Researcher: The target is a bacterial DUF86 domain-containing protein, possibly just one domain of it: MNARRLRQLDYVGHMIDAIRLVHGYVEGTSREEFFADRKTQQAVILNILVLGEAATQLGNAYPEWAEQHSEVPWRSMRGMRNRLAHGYFEINLEVVWDTIKMSLPELEEKLAKVLHETPYREDL

The starting design is a 67-residue minibinder: SFARFLFLLANQENFRRFKRRVAERLGISVEELAGSGGSSADLRAHYEASSDDEKRVFEEVYEELLQ

Predicted complex (target, then binder):
């Protein structure tokens, strides 16, 4: 019988994957190049949406577990995803760039730590 | 830290509301808070230079807007 990752960690894995895709998309890109590159902007924004959706689904399915990991800004990511889903706002590319450079590295580190420290469960 | 706010601020309406509410609570204009351009860089500079009491205002507005 193989050890099995807890289901909330699958969402954490999806969040980490989305962050790492964003890092790859902007690797070697200056701020000015990012503002001029709509294709890269759209790829980044899609993965930020994926990040927010995974965070939302995790918070809905495992609210008590999410509260135990309050170092992760679950509610802010859900709010961002909700605003994207309703189509009432314009994306602030300046803030998106700052999010990539400052917020995503911190979030990735916290999520990676959570992934390493959470015990596995066996399937029944 | 200021990086925590950025997920909320990536949405233009949340960014505008955040600046307005912080400025209101600090008793200053949005231009005084975030410069004539209202940029996240200028807002961050203000936050980093602010006192602990003023930083608490940023945190309180952040929590208010999450609801």
């Amino acid at each position: 019988m193989n050890a099995r990752r807890l289901r909330q960690l699958d969402y954490v894995g999806h969040m980490i994957d989305a962050i790492r895709l964003v890092h790859g998309y902007v690797e070697g890109t200056s701020r000015e190049e990012f503002f001029a590159d709509r294709k890269t902007q759209q790829a980044v924004i899609l993965n930020i949406l994926v990040l927010g959706e995974a965070a939302t689904q995790l918070g809905n399915a495992y609210p008590e577990w999410a509260e135990q990991h309050s170092e992760v800004p679950w509610r802010s990511m859900r709010g961002m995803r909700n605003r994207l889903a309703h189509g009432y706002f314009e994306i602030n590319l300046e803030v998106v760039w700052d999010t990539i450079k400052m917020s995503l590295p911190e979030l990735e580190e916290k999520l990676a730590k959570v992934l390493h420290e959470t015990p596995y469960r066996e399937d029944l | 830290s200021f990086a925590r706010f950025l997920f909320l601020l990536a949405n233009q309406e949340n960014f505008r509301r955040f600046k307005r509410r912080v400025a209101e609570r600090l008793g200053i204009s949005v231009e005084e808070l975030a410069g004539s351009g209202g940029s996240s860089a200028d807002l961050r500079a203000h936050y980093e230079a602010s006192s602990d009491d003023e930083k608490r205002v940023f945190e309180e507005v952040y929590e208010e807007l999450l609801q």

Where does it sit?

Modeller: On a mostly helical target surface that includes Met77, Met80, Val95 and Met102, beside a loop carrying Glu90 to Asn92. All structures and binding outcomes here come from computation rather than measurement. Each candidate edits the parent, the best binder so far, and is compared with it.

Researcher: Binder Ser1 grazes target Glu106, Phe15 rests on target Val95, and Ser40 hydrogen-bonds to target Glu94 and Asp98. Would Ser1Arg+Phe15Asn+Ser40His bind more strongly or more weakly?

Modeller: More weakly, the predictions suggest. No reliable bound arrangement emerges, and the three edits' effects cannot be separated.

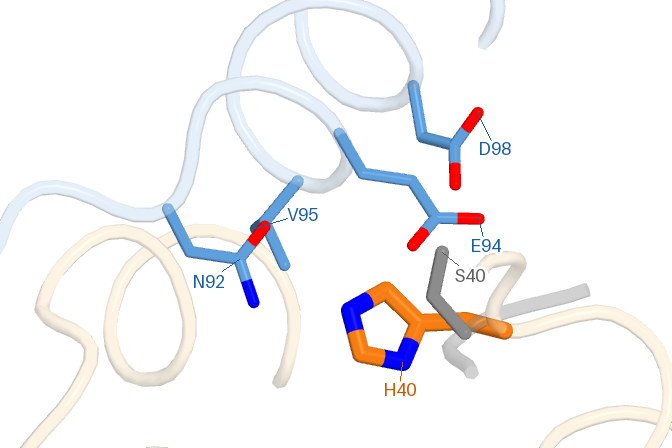
Ser40His near target Glu94 and Asp98, with the old side chain gray, the new one orange and target residues blue. Here and below, any dashes link polar atoms that lie close in one sampled model; only those that persist from model to model count as bonds in the text.

Researcher: Binder Leu66, in helix 5, lies against target Arg75 and Ser76. Is Leu66Arg a gain, a loss or neutral?

Modeller: A predicted loss. The binder's placement is uncertain, but a positive charge beside target Arg75 could be repelled.

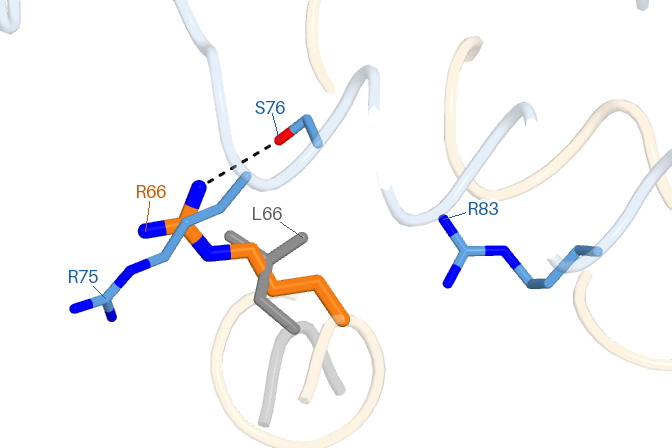
Leu66Arg with target Arg75, Ser76 and Arg83.

Researcher: Binder Leu6, in helix 1, touches target Val95, Asp98, Thr99 and Met102. What does Leu6Ala do?

Modeller: Predicted binding weakens, with no dependable pose. Alanine is probably too short to cover that patch.

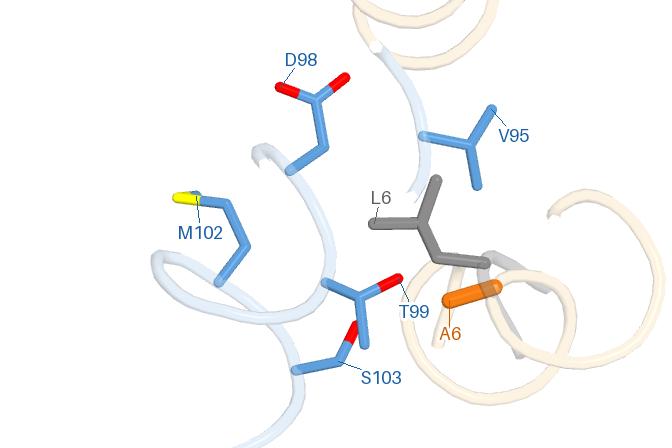
Leu6Ala with target Val95, Asp98, Thr99 and Met102.

Researcher: Binder Ala3 meets target Met102 and Ser103, Phe7 nestles among target Pro73, Met77, Met80 and Leu107, and Ala34 has no lasting contact. Is Ala3Tyr+Phe7Leu+Ala34Asp a stronger or weaker candidate?

Modeller: Weaker, as modelled, and it cannot be placed confidently. Leucine may fill the ring's hydrophobic space poorly, though either other edit could be responsible.

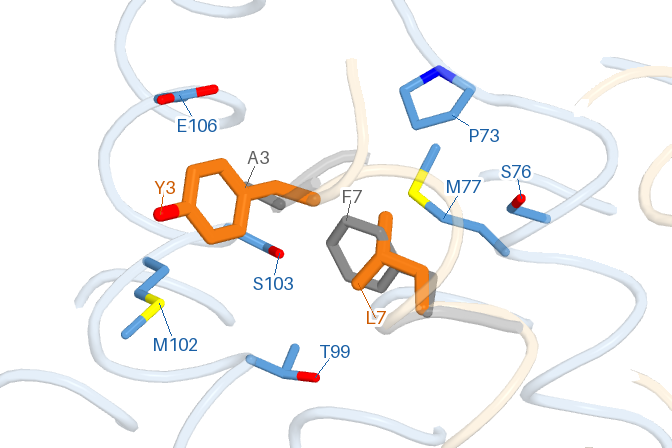
Phe7Leu and Ala3Tyr with target Pro73, Met77, Met102 and Ser103.

Researcher: Binder Arg4, in helix 1, has no consistent target partner. How would you label Arg4Glu?

Modeller: A large predicted gain, making this the parent. Glu4 touches target Pro73 and hydrogen-bonds to target Ser76. Contacts shift along the helix, with binder Leu8 reaching target Gly79 and binder Ala10 reaching target Val95. The new bond may help, as may removing a positive charge near an arginine-bearing surface.

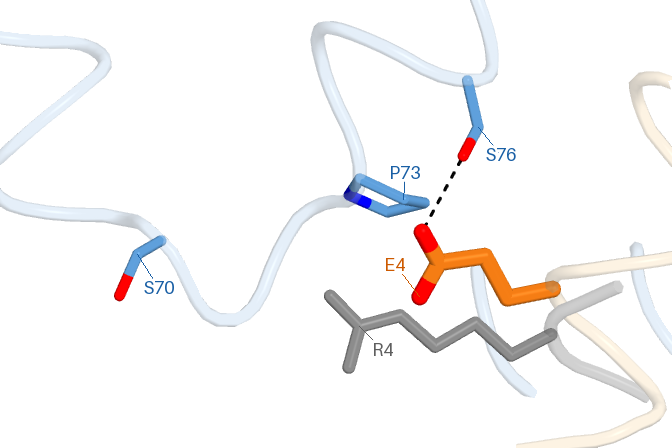
Arg4Glu with target Ser70, Pro73 and Ser76.

Researcher: With binder Leu8 now against target Gly79, what consequence does Leu8Pro have?

Modeller: Computed binding becomes much weaker, without a trustworthy pose. Proline lacks the backbone hydrogen that helices use for bonding, so it may unsettle helix 1 in this sequence.

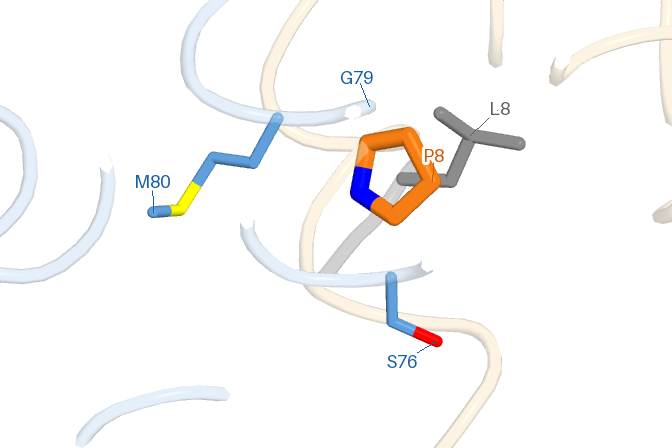
Leu8Pro with target Ser76, Gly79 and Met80.

Researcher: Binder Ser39, in a loop, just brushes target Glu94. Would Ser39His be stronger or weaker?

Modeller: Neither; it is predicted to be equivalent, so the parent stays. Histidine lies against target Glu94 and hydrogen-bonds to it, perhaps only replacing bonds to water.

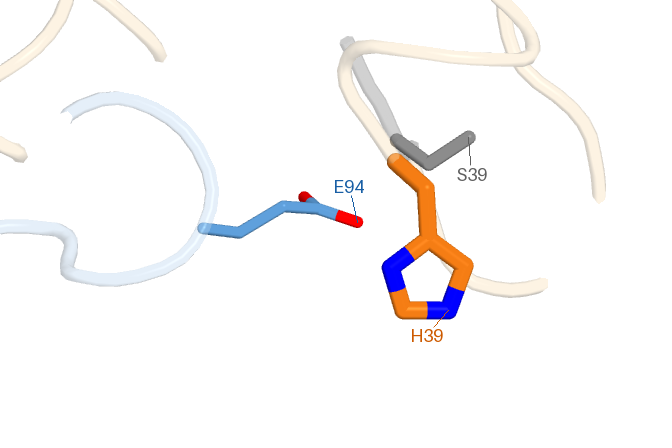
Ser39His with target Glu94.

Researcher: Binder Phe15, in helix 2, covers target Val95. Is Phe15His a gain, a loss or neutral?

Modeller: A large computed loss. Histidine hydrogen-bonds to target Asn92 instead, and binder Ser40 loses its backbone bond to target Glu94. A polar contact seems a poor substitute for hydrophobic cover over the valine.

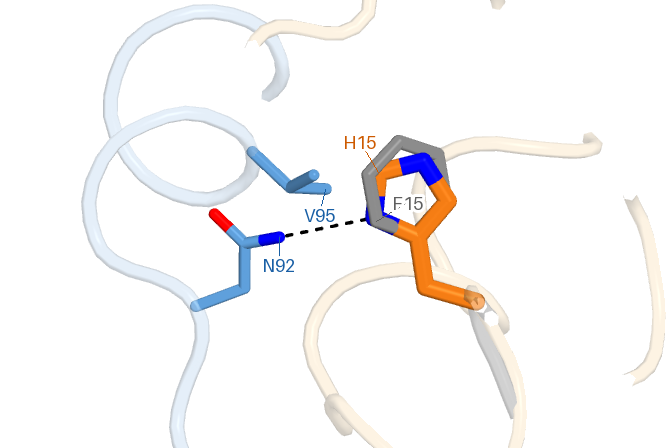
Phe15His with target Asn92 and Val95.

Researcher: Binder Leu8 touches target Gly79, Ala10 touches target Val95 and bonds to target Asn92's backbone, and Ser40 bonds to target Glu94 and Asp98. What follows from Leu8Pro+Ala10Ile+Ser40Ala?

Modeller: Predicted binding is about unchanged, and the parent stays. Ile10 reaches target Met80, Ile91, Val95, Val96 and Thr99, while Ala40 gives up the bond to target Asp98. The added hydrophobic contact may offset the cost proline carries alone.

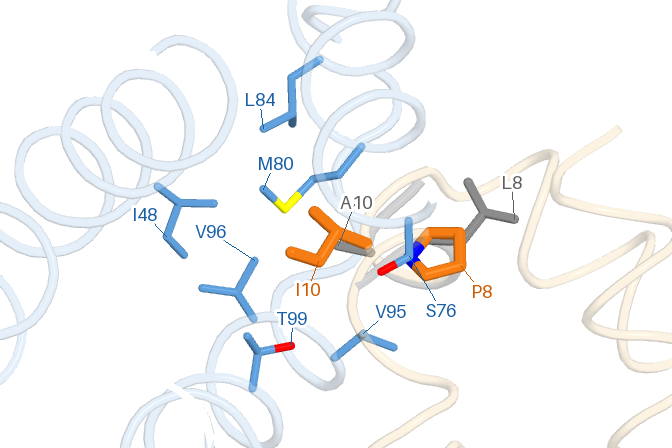
Ala10Ile and Leu8Pro with target Ser76, Met80, Val95, Val96 and Thr99.

Researcher: Binder Glu4 contacts target Pro73 and Ser76, Gln12 pairs backbones with target Glu90, and Ser40 bonds to target Glu94 and Asp98. Is Glu4Arg+Gln12Leu+Ser40Val stronger or weaker?

Modeller: Much weaker in the predictions, with no clear placement. Restoring arginine undoes a helpful edit, which plausibly contributes, but the other two edits also remove polar side chains from the interface.

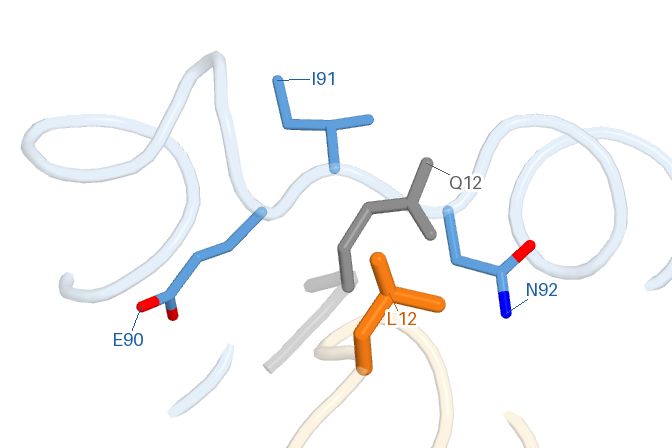
Gln12Leu with target Glu90, Ile91 and Asn92.

Researcher: Binder Ala10 meets target Asn92 and Val95, Ser39 skims target Glu94, and Glu63 forms a salt bridge with target Arg75. Which label fits Ala10Glu+Ser39Pro+Glu63Arg?

Modeller: A large predicted loss, with the pose unresolved. Glu10 would bring charge into hydrophobic surroundings, Pro39 would constrain the loop, and Arg63 would face a like charge. Any could contribute.

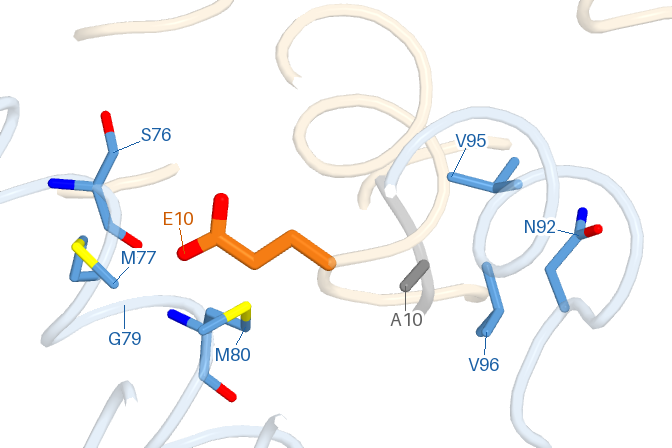
Ala10Glu laid onto the parent's pose, with target Met80, Asn92, Val95 and Val96.

Researcher: Binder Ala3 contacts target Ser103, Glu4 meets target Pro73 and Ser76, and Ala10 meets target Asn92 and Val95. How does Ala3Asn+Glu4Met+Ala10Met affect binding?

Modeller: Hardly at all, as computed, so it is not kept. Asn3 hydrogen-bonds to target Glu106, and Met10 extends to target Ile48, Met80 and Leu84, but Met4 finds no stable partner. Gains and losses may cancel.

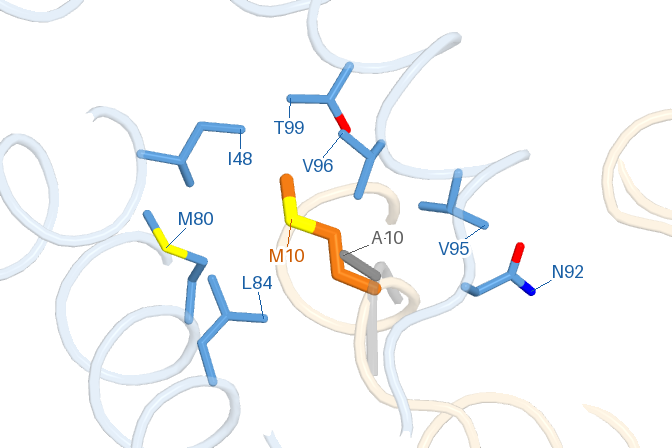
Ala10Met with target Ile48, Met80, Leu84 and Val96.

Researcher: Binder Leu8 rests on target Gly79, Ala10 meets target Asn92 and Val95, and Tyr62 hydrogen-bonds to target Ser76. Would Leu8Pro+Ala10Ile+Tyr62His be stronger or weaker?

Modeller: Stronger, by prediction, and it becomes the parent. Ile10 keeps the backbone bond and fits against target Ile48, Met80, Val96 and Thr99. His62 preserves the bond to target Ser76, while Glu4 loses its contacts. Isoleucine's packing probably helps, but the neutral candidate with Pro8 and Ile10 differs at both 40 and 62, so keeping Ser40, adding His62, or both may matter.

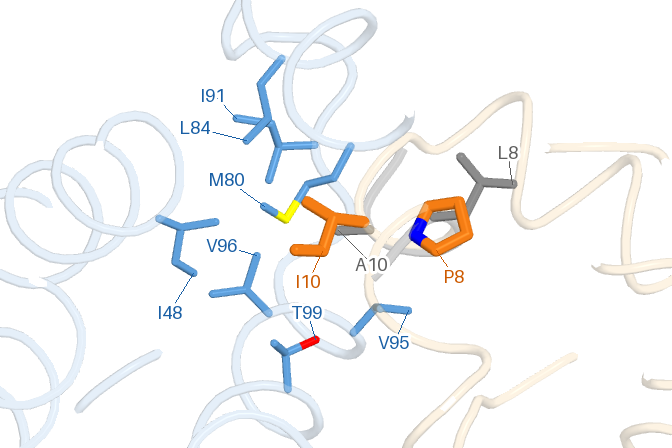
Ala10Ile and Leu8Pro with target Ile48, Met80, Val96 and Thr99.

Researcher: Binder Pro8 only grazes target Ser76 and Met80. Is Pro8Ala a gain, a loss or neutral?

Modeller: Neutral, as modelled, so Pro8 stays. Alanine makes no persistent contact, and binder Ile10 slips away from target Ile48. Proline appears tolerated in this parent rather than required.

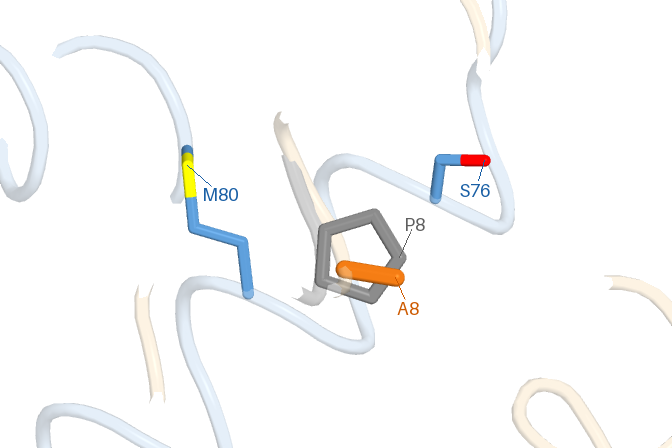
Pro8Ala with target Ser76 and Met80.

Researcher: Binder Leu66 still leans on target Arg75 and Ser76. What does Leu66Ala do?

Modeller: Binding is expected to weaken. Alanine only brushes target Arg75 and Gly79. New contacts elsewhere, including binder Ser1 with target Glu106, apparently do not repay the lost packing.

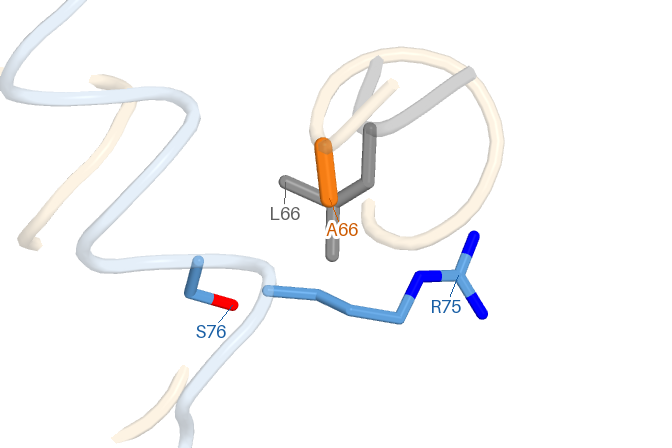
Leu66Ala with target Arg75 and Ser76.

Researcher: Starting from those same leucine contacts, is Leu66Tyr stronger or weaker?

Modeller: Much weaker, the predictions say. Yet tyrosine touches target Arg75, Ser76 and Gly79 and hydrogen-bonds to that serine, so the contacts do not explain the result. The rigid ring may fit less comfortably than leucine.

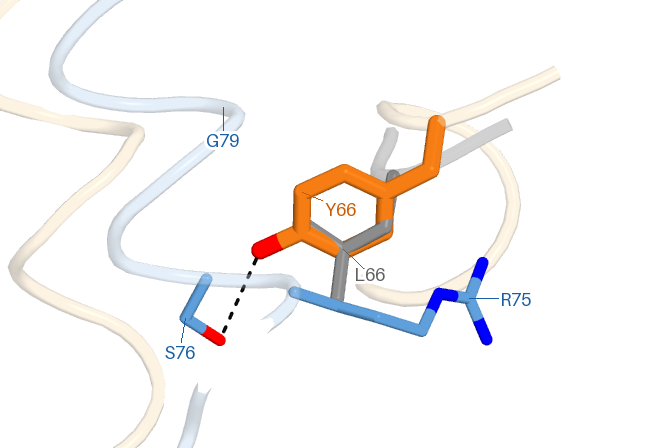
Leu66Tyr with target Arg75, Ser76 and Gly79.

Researcher: Which design is best overall?

Modeller: The one carrying Arg4Glu+Leu8Pro+Ala10Ile+Tyr62His, which has a confidently modelled interface and is predicted to bind far better than the start: SFAEFLFPLINQENFRRFKRRVAERLGISVEELAGSGGSSADLRAHYEASSDDEKRVFEEVHEELLQ

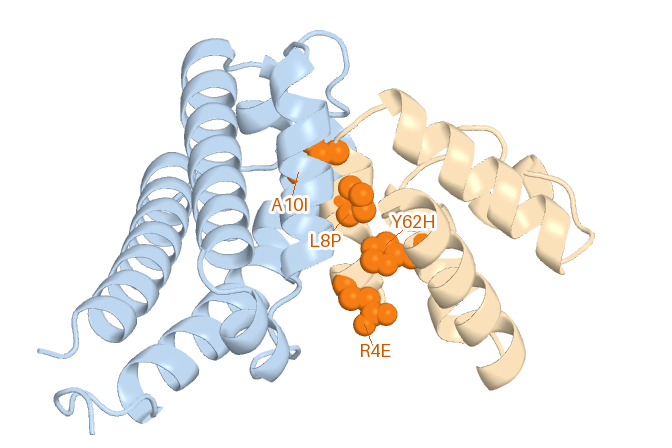
The whole final complex, with the target pale blue, the binder pale orange and side chains that differ from the start as orange spheres.

Researcher: What does this target want from a binder?

Modeller: The predictions favor a hydrophobic core. Binder Leu6 covers target Val95 and Met102, Phe7 sits among target Met77, Met80 and Leu107, and Phe15 shields target Val95. A larger nonpolar residue such as Ile10 reaches target Ile48 and Val96, though its benefit appears only in combination.

Around that core, the favored design pairs binder backbone at 10 and 12 with target Asn92 and Glu90. It also keeps Ser40 bonded to target Glu94 and Asp98, His62 to target Ser76, and Glu63 to target Arg75. Binder position 66 prefers leucine to alanine, arginine or tyrosine. Position 4 prefers glutamate to arginine, and since glutamate's contacts vanish in the best design, avoiding arginine may be what counts.

The predictions also discourage shrinking binder Leu6, making Phe15 polar, or introducing Pro8 alone. An added hydrogen bond is not by itself a sign of a better design.